# Swapping side chains on a minibinder against an NTF2 family protein

The surface that concerns us lay where helix met sheet on a nuclear transport factor 2 (NTF2) family protein from Litorivivens sp. It offered a strip of nonpolar side chains with polar and charged ones alongside, and an 88-residue minibinder covered it with two helices. Nothing here was measured: every structure and every effect on binding was predicted.

The target sequence: MDIIALFKAYAEAFELTYEDDDWSRLEPHFAPQACYLPGNGQTLNGREKVIAYLRDNVNKIDRRFDSRAPSLVDAAITDNQFKLTWRAEYKKEGLPDLVIGGLEIATFEDGRIVHLEDIYEPEVVAGFEWWMSEYGDRLV

The starting binder: GLTGAERERNKEHARLYNAAALDALFHLLTMQQQARSPDDEADVAEMRALFREIDELAFQGDYSDEVAARVRRLSAEVDEVVARFRSR

This is the structural model for those sequences.
Amino acid sequence: MDIIALFKAYAEAFELTYEDDDWSRLEPHFAPQACYLPGNGQTLNGREKVIAYLRDNVNKIDRRFDSRAPSLVDAAITDNQFKLTWRAEYKKEGLPDLVIGGLEIATFEDGRIVHLEDIYEPEVVAGFEWWMSEYGDRLV
Amino acid sequence: GLTGAERERNKEHARLYNAAALDALFHLLTMQQQARSPDDEADVAEMRALFREIDELAFQGDYSDEVAARVRRLSAEVDEVVARFRSR
């Protein structure tokens, strides 16, 4: 099982989906019973809930800013897992820049994601929550 | 604020930068797994440097035509390194 090729296909599909809002494109990349831990204490069980959460999160956060500049800081493969250290800088005119980042771990079985997890350092979570409490009402 | 033309340019260039960084990263990871010789390792090192430069430009978010042209040239260098690596 070629973990690099599998994650690459998922990442490319995600970028296309971000552009055209066609979230059904992600369905073949997830096992029907895929689980997503988005880093906020929730567990999303099942491919449909995982994709719905990703769509909703992009809509309520990423699309509300004027720009998003991602960075793929580092990546590693361990057994059937692809691990990506990432960050992104979000800009909105009139507001301070927001930088967030974390570790995403995708676990593959039979060529599909069975487990997706986002892990954030506590200070990143606190900084994001503070930023949203101070400026979130001004994201229109 | 941005004009409509500037917004469309920025969207196009953001797509270019993100695609370039992703492509370079996956070539780097694949080449790291496949490298067997000192010449292969030199290509891996060159790919790593190209990836880091592209990724930094993508993170800076400067969507001017000048930076976009630089990203396109770096992507061409990525393609050249991949071709050289594969030819062995």

On the binder's first helix, L22, L25, F26 and L29 lay along the nonpolar strip, while N18 met target P70 and R15 paired with target E19. The second helix set F51, D55 and F59 against the target's strands. A script chose the swaps, and each was made on the best design so far, which we'll call the baseline.

## Trial 1: L25M

The bottom line on L25M was that predicted binding hardly moved. On the first helix, leucine had rested against target L72 and A75. Methionine, also nonpolar but longer, kept both and reached target L84 too. That extra reach brought no clear benefit, so leucine stayed.

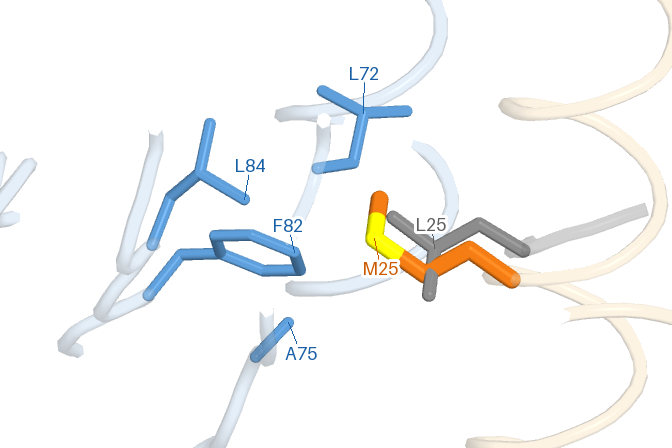
L25M, with the old side chain in gray, the new one in orange, and target L72, A75, F82 and L84 in blue. These views use one predicted model apiece and draw its polar contacts as dashes; some don't hold up in repeat predictions, and the text doesn't count them.

## Trial 2: L29G

The consequence of L29G was greatly weakened binding in the prediction. One turn further along the helix, leucine had nestled among target I4, A75, I77 and F82. With glycine, the binder could not be placed reliably. Glycine offers no side chain and tends to loosen helices, and either could have mattered.

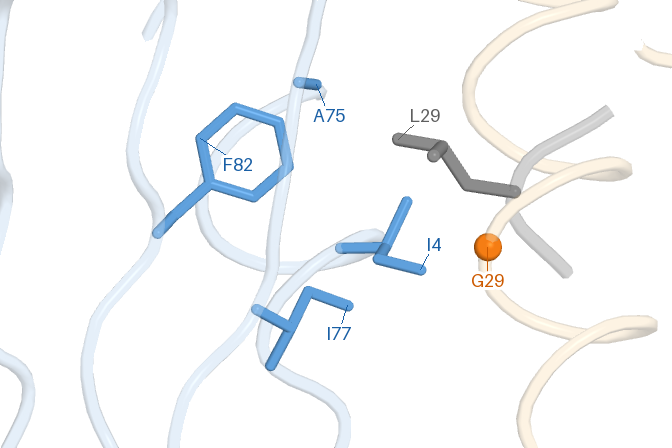
L29G beside target I4, A75, I77 and F82.

## Trial 3: F59L

F59L likely made a poorer binder than the baseline. From the second helix, phenylalanine had lain across target S71, R87, A88 and E89. Leucine lost A88, which suggested that a flat ring covered this stretch of sheet better than a smaller, branched group.

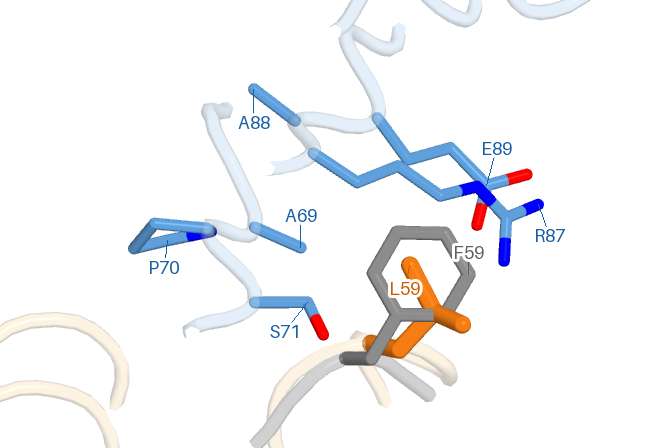
F59L with target S71, R87, A88 and E89.

## Trial 4: A58N

For A58N, the bottom line was essentially unchanged predicted binding. Alanine, on the second helix, had only grazed target A69 and P70, whereas asparagine made a hydrogen bond to the backbone of P70. Polar groups give up water to form such bonds, so perhaps the exchange came out even. Alanine stayed.

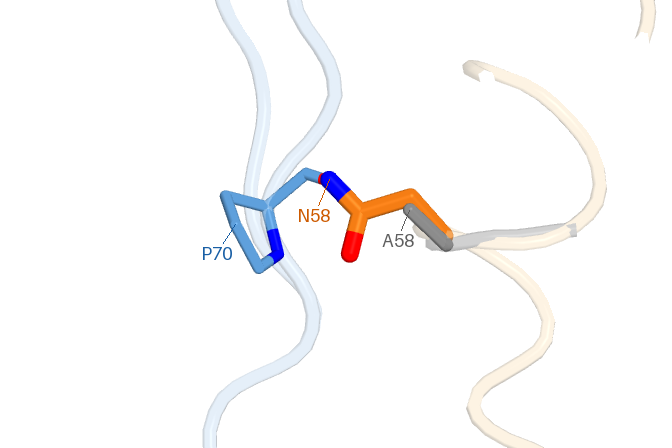
A58N next to target P70.

## Trial 5: F59M

F59M had the consequence of weakening modelled binding. Methionine still met target S71 and R87, but gave up the ring's contacts with A88 and E89. A flexible nonpolar chain apparently could not stand in for a broad, rigid face.

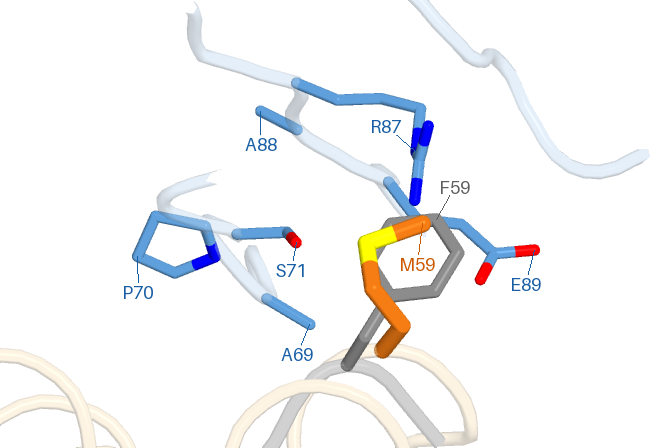
F59M near target S71, R87, A88 and E89.

## Trial 6: F59V

With F59V, the binder was likely poorer than the baseline. Short valine reached only target S71, losing the whole stretch from R87 to E89. It also branches right beside the backbone, which helices tolerate poorly, and that may have added to the cost.

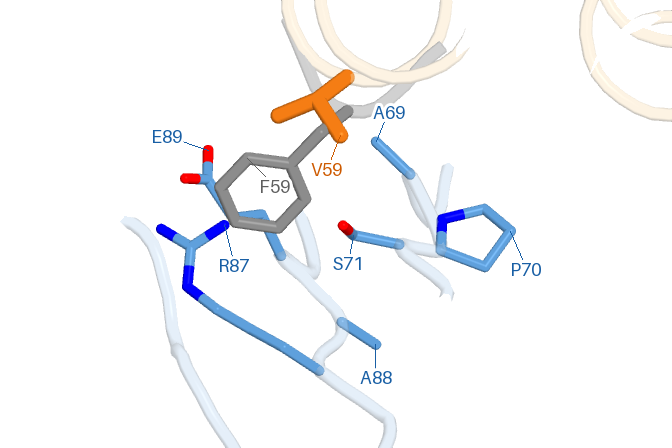
F59V alongside target S71, R87, A88 and E89.

## Trial 7: G1I

The bottom line on G1I was no real effect on computed binding. In the loop at the very start of the binder, glycine and isoleucine alike merely brushed target E93. The added nonpolar bulk presumably found nothing to bury itself against, and it was not kept.

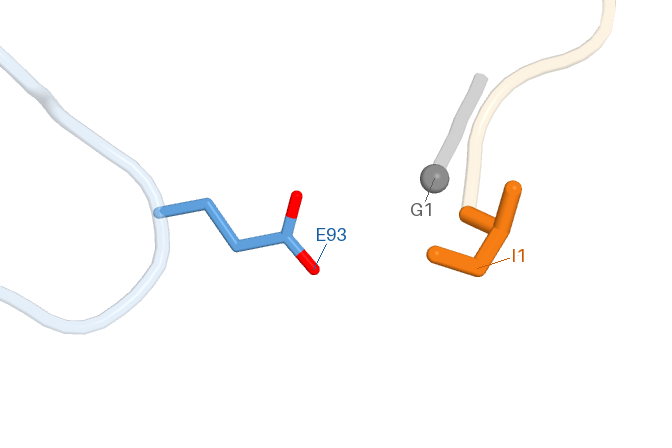
G1I and target E93.

## Trial 8: L29F

The predicted consequence of L29F was much weaker binding. The ring kept target I4 and A75 but lost I77 and F82, and a new contact between binder F59 and target V99 did not compensate. Notice that the larger side chain touched less of this site, probably because its shape fitted badly.

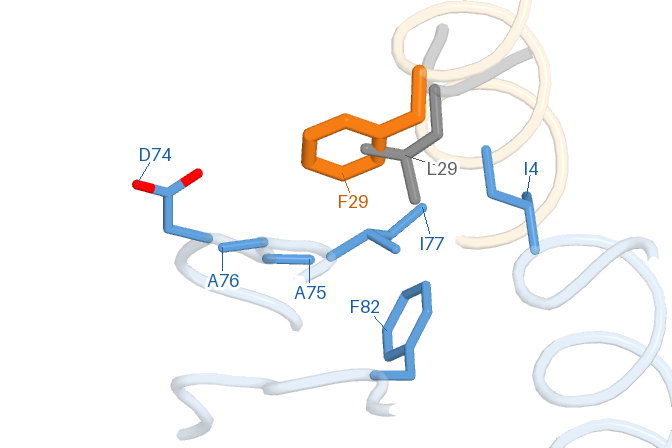
L29F among target I4, A75, I77 and F82.

## Trial 9: F59I

F59I likely left the binder far poorer than the baseline, which was still the starting design. Like valine, isoleucine held target S71 and lost R87, A88 and E89, again pointing to the value of the ring. The contacts did not explain why the penalty was steeper than valine's.

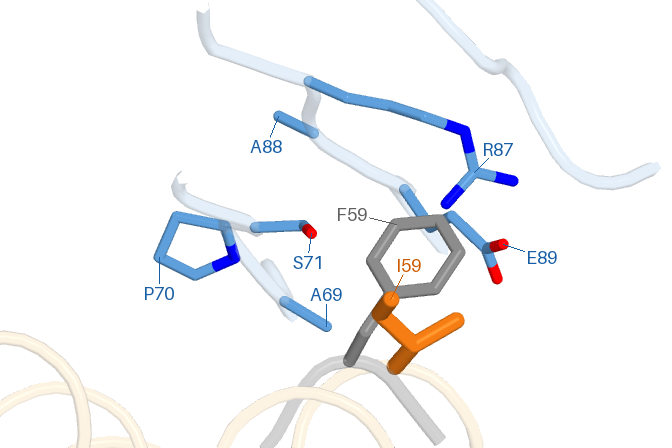
F59I shown with target S71, R87, A88 and E89.

## Trial 10: N18D

The bottom line on N18D was improved predicted binding. On the first helix, both asparagine and aspartate leaned on target P70, but aspartate also brought a negative charge close to target E15. You would ordinarily expect repulsion there, so the contacts did not account for the gain. The N18D design became the baseline.

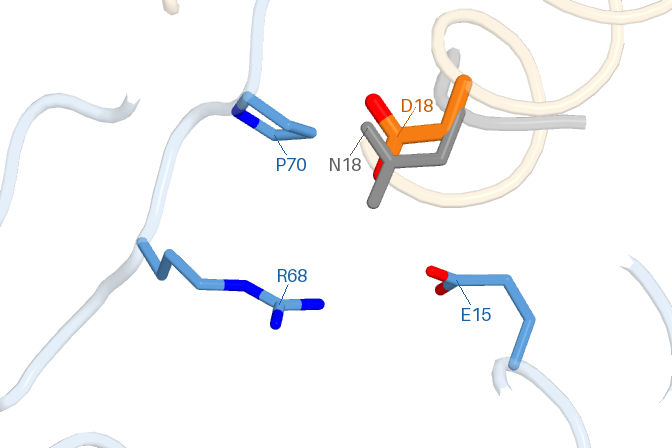
N18D with target E15, R68 and P70.

## Trial 11: F51A

As a consequence of F51A, computed binding weakened sharply. This second-helix phenylalanine had pressed on target L72, while alanine made no lasting contact with the target.

The changes spread, too. Binder L29 lost target I77, and binder D55 no longer packed against target L72. Although D55 gained a salt bridge to target R87, and binder F59 reached target V99, neither made up the loss. The ring may have helped seat the wider interface.

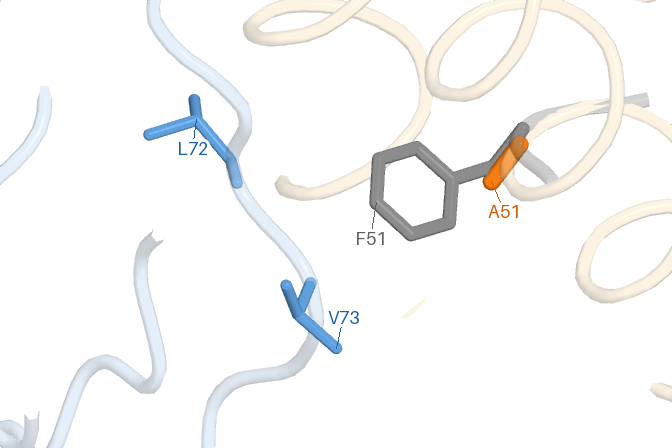
F51A beside target L72 and V73.

## Trial 12: F59L

F59L, now in the binder carrying N18D, was likely far poorer than the baseline. As before, leucine retained target S71, R87 and E89 and lost A88. The direction matched the earlier trial, though these contacts gave no reason for the larger drop.

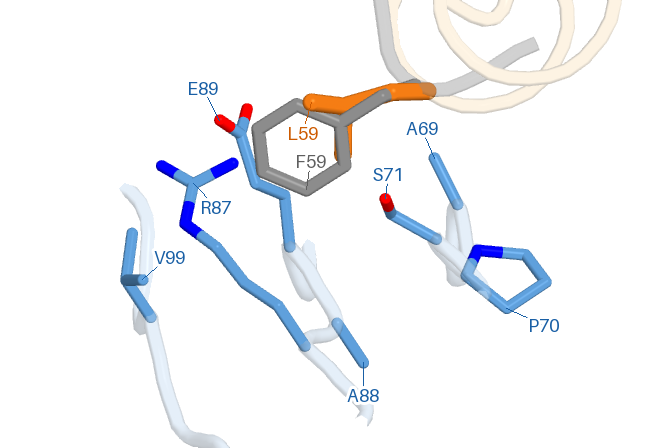
F59L near target S71, R87, A88, E89 and V99.

## Trial 13: L29A

For L29A, the bottom line was much poorer predicted binding. Leucine's fit among target I4, A75, I77 and F82 gave way to a complex too uncertain to interpret. Alanine is comfortable in a helix, so missing nonpolar bulk now looked like the simpler explanation for both this result and glycine's.

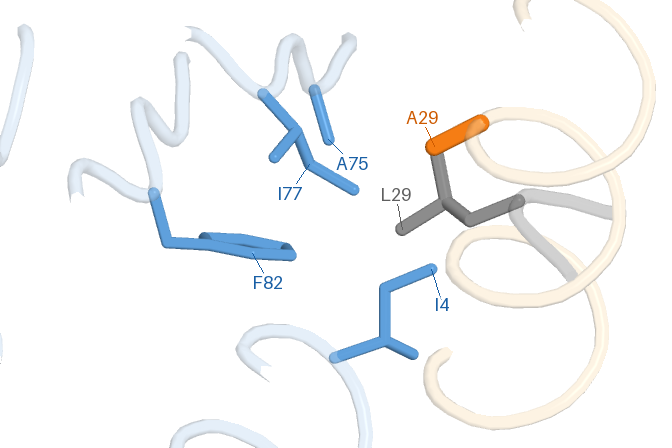
L29A with target I4, A75, I77 and F82.

## Trial 14: L29I

The consequence of L29I was a large loss in modelled binding. Isoleucine touched the same target residues as leucine, namely I4, A75, I77 and F82, although binder D55 lost its packing against target L72. Moving a branch may have shifted how the binder sat, but the contacts hardly explained so large an effect.

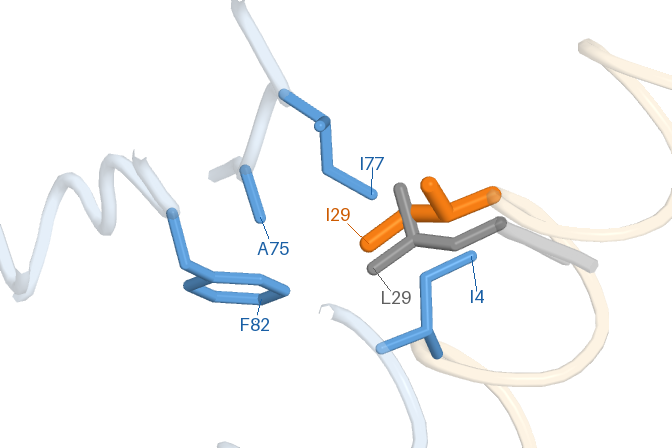
L29I alongside target I4, A75, I77 and F82.

## Trial 15: L29Q

L29Q likely gave a far poorer binder than the baseline. Glutamine kept target I4, A75 and I77 and hydrogen-bonded to the backbone of A75, but lost F82. Elsewhere, binder L22 gained target K8 and E12, and binder D23 formed a salt bridge with that same lysine. Those additions apparently could not repay putting a polar amide in a nonpolar site.

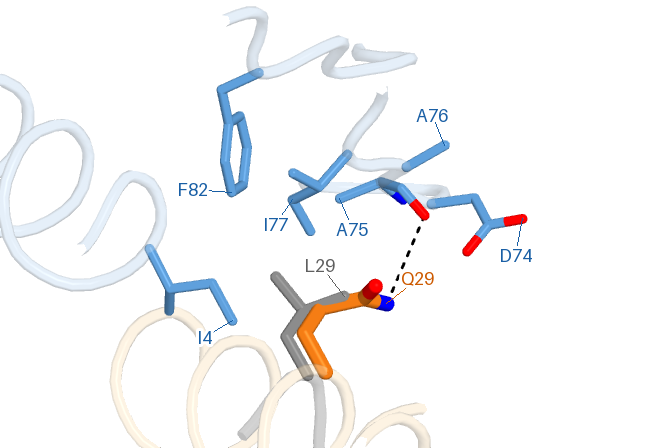
L29Q among target I4, A75, I77 and F82.

## Trial 16: F59Y

The bottom line on F59Y was better predicted binding. Tyrosine preserved the aromatic face across target S71, R87, A88 and E89. Its hydroxyl may have suited these largely polar neighbours, but no new hydrogen bond appeared to confirm that. F59Y joined N18D in the baseline.

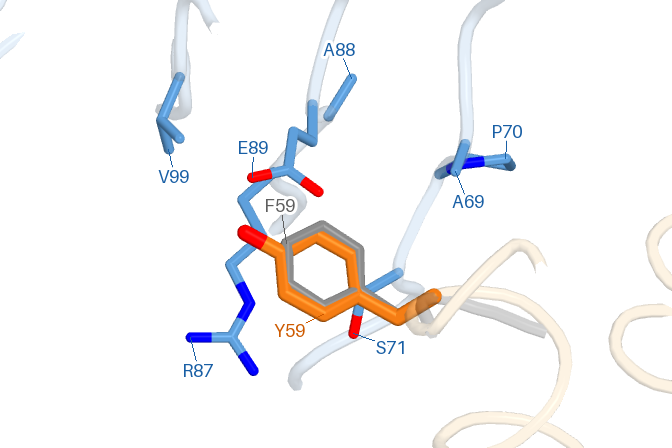
F59Y with target S71, R87, A88, E89 and V99.

## Trial 17: R15K

The consequence of R15K was roughly preserved binding in the prediction. On the first helix, arginine had both touched target E19 and formed a salt bridge with it. Lysine stayed in contact without the bridge, suggesting that the pairing contributed little. Arginine was retained.

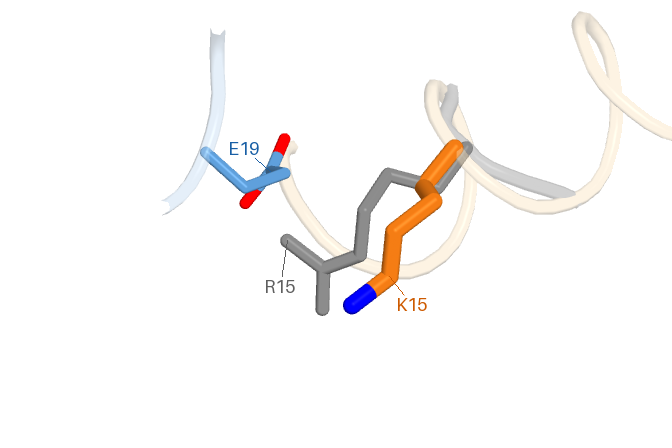
R15K next to target E19.

## The final design: N18D/F59Y

The best design overall carried N18D/F59Y. It was predicted to bind far better than the starting binder, and its interface was modelled with confidence.

Its sequence: GLTGAERERNKEHARLYDAAALDALFHLLTMQQQARSPDDEADVAEMRALFREIDELAYQGDYSDEVAARVRRLSAEVDEVVARFRSR

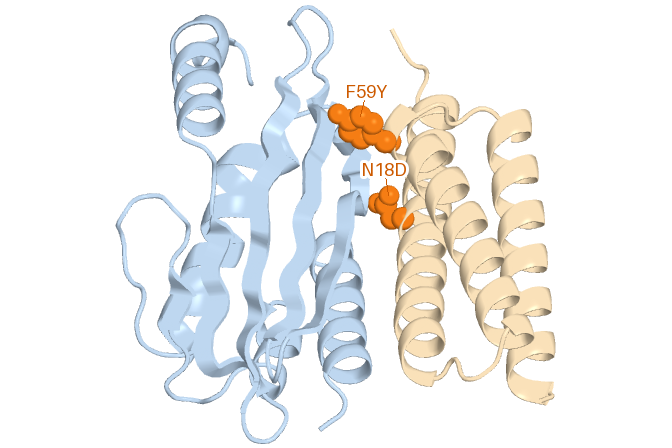
The whole final complex, with the target in pale blue, the binder in pale orange and the N18D/F59Y side chains as orange spheres.

So what did this target want from a binder? The predictions favored leucine at binder position 29, fitted among target I4, A75, I77 and F82, and the bulk of phenylalanine at 51 against target L72. At 59 they favored an aromatic ring across the sheet, tyrosine above phenylalanine. At 18 they preferred aspartate to asparagine, for reasons that remained unclear.

Binder L22 and F26 also covered the nonpolar strip, and D55 hydrogen-bonded to target S71 and the backbone of target L72, though none of those binder positions was tested. Positions 1, 15, 25 and 58 each tolerated the one alternative tried.

The predictions argued against shrinking, enlarging, rebranching or adding polarity to L29, cutting F51 down to alanine, and giving up the ring at 59. At those positions they favored side chains that appeared to match the shape of the surface, and extra contacts elsewhere did not replace that fit.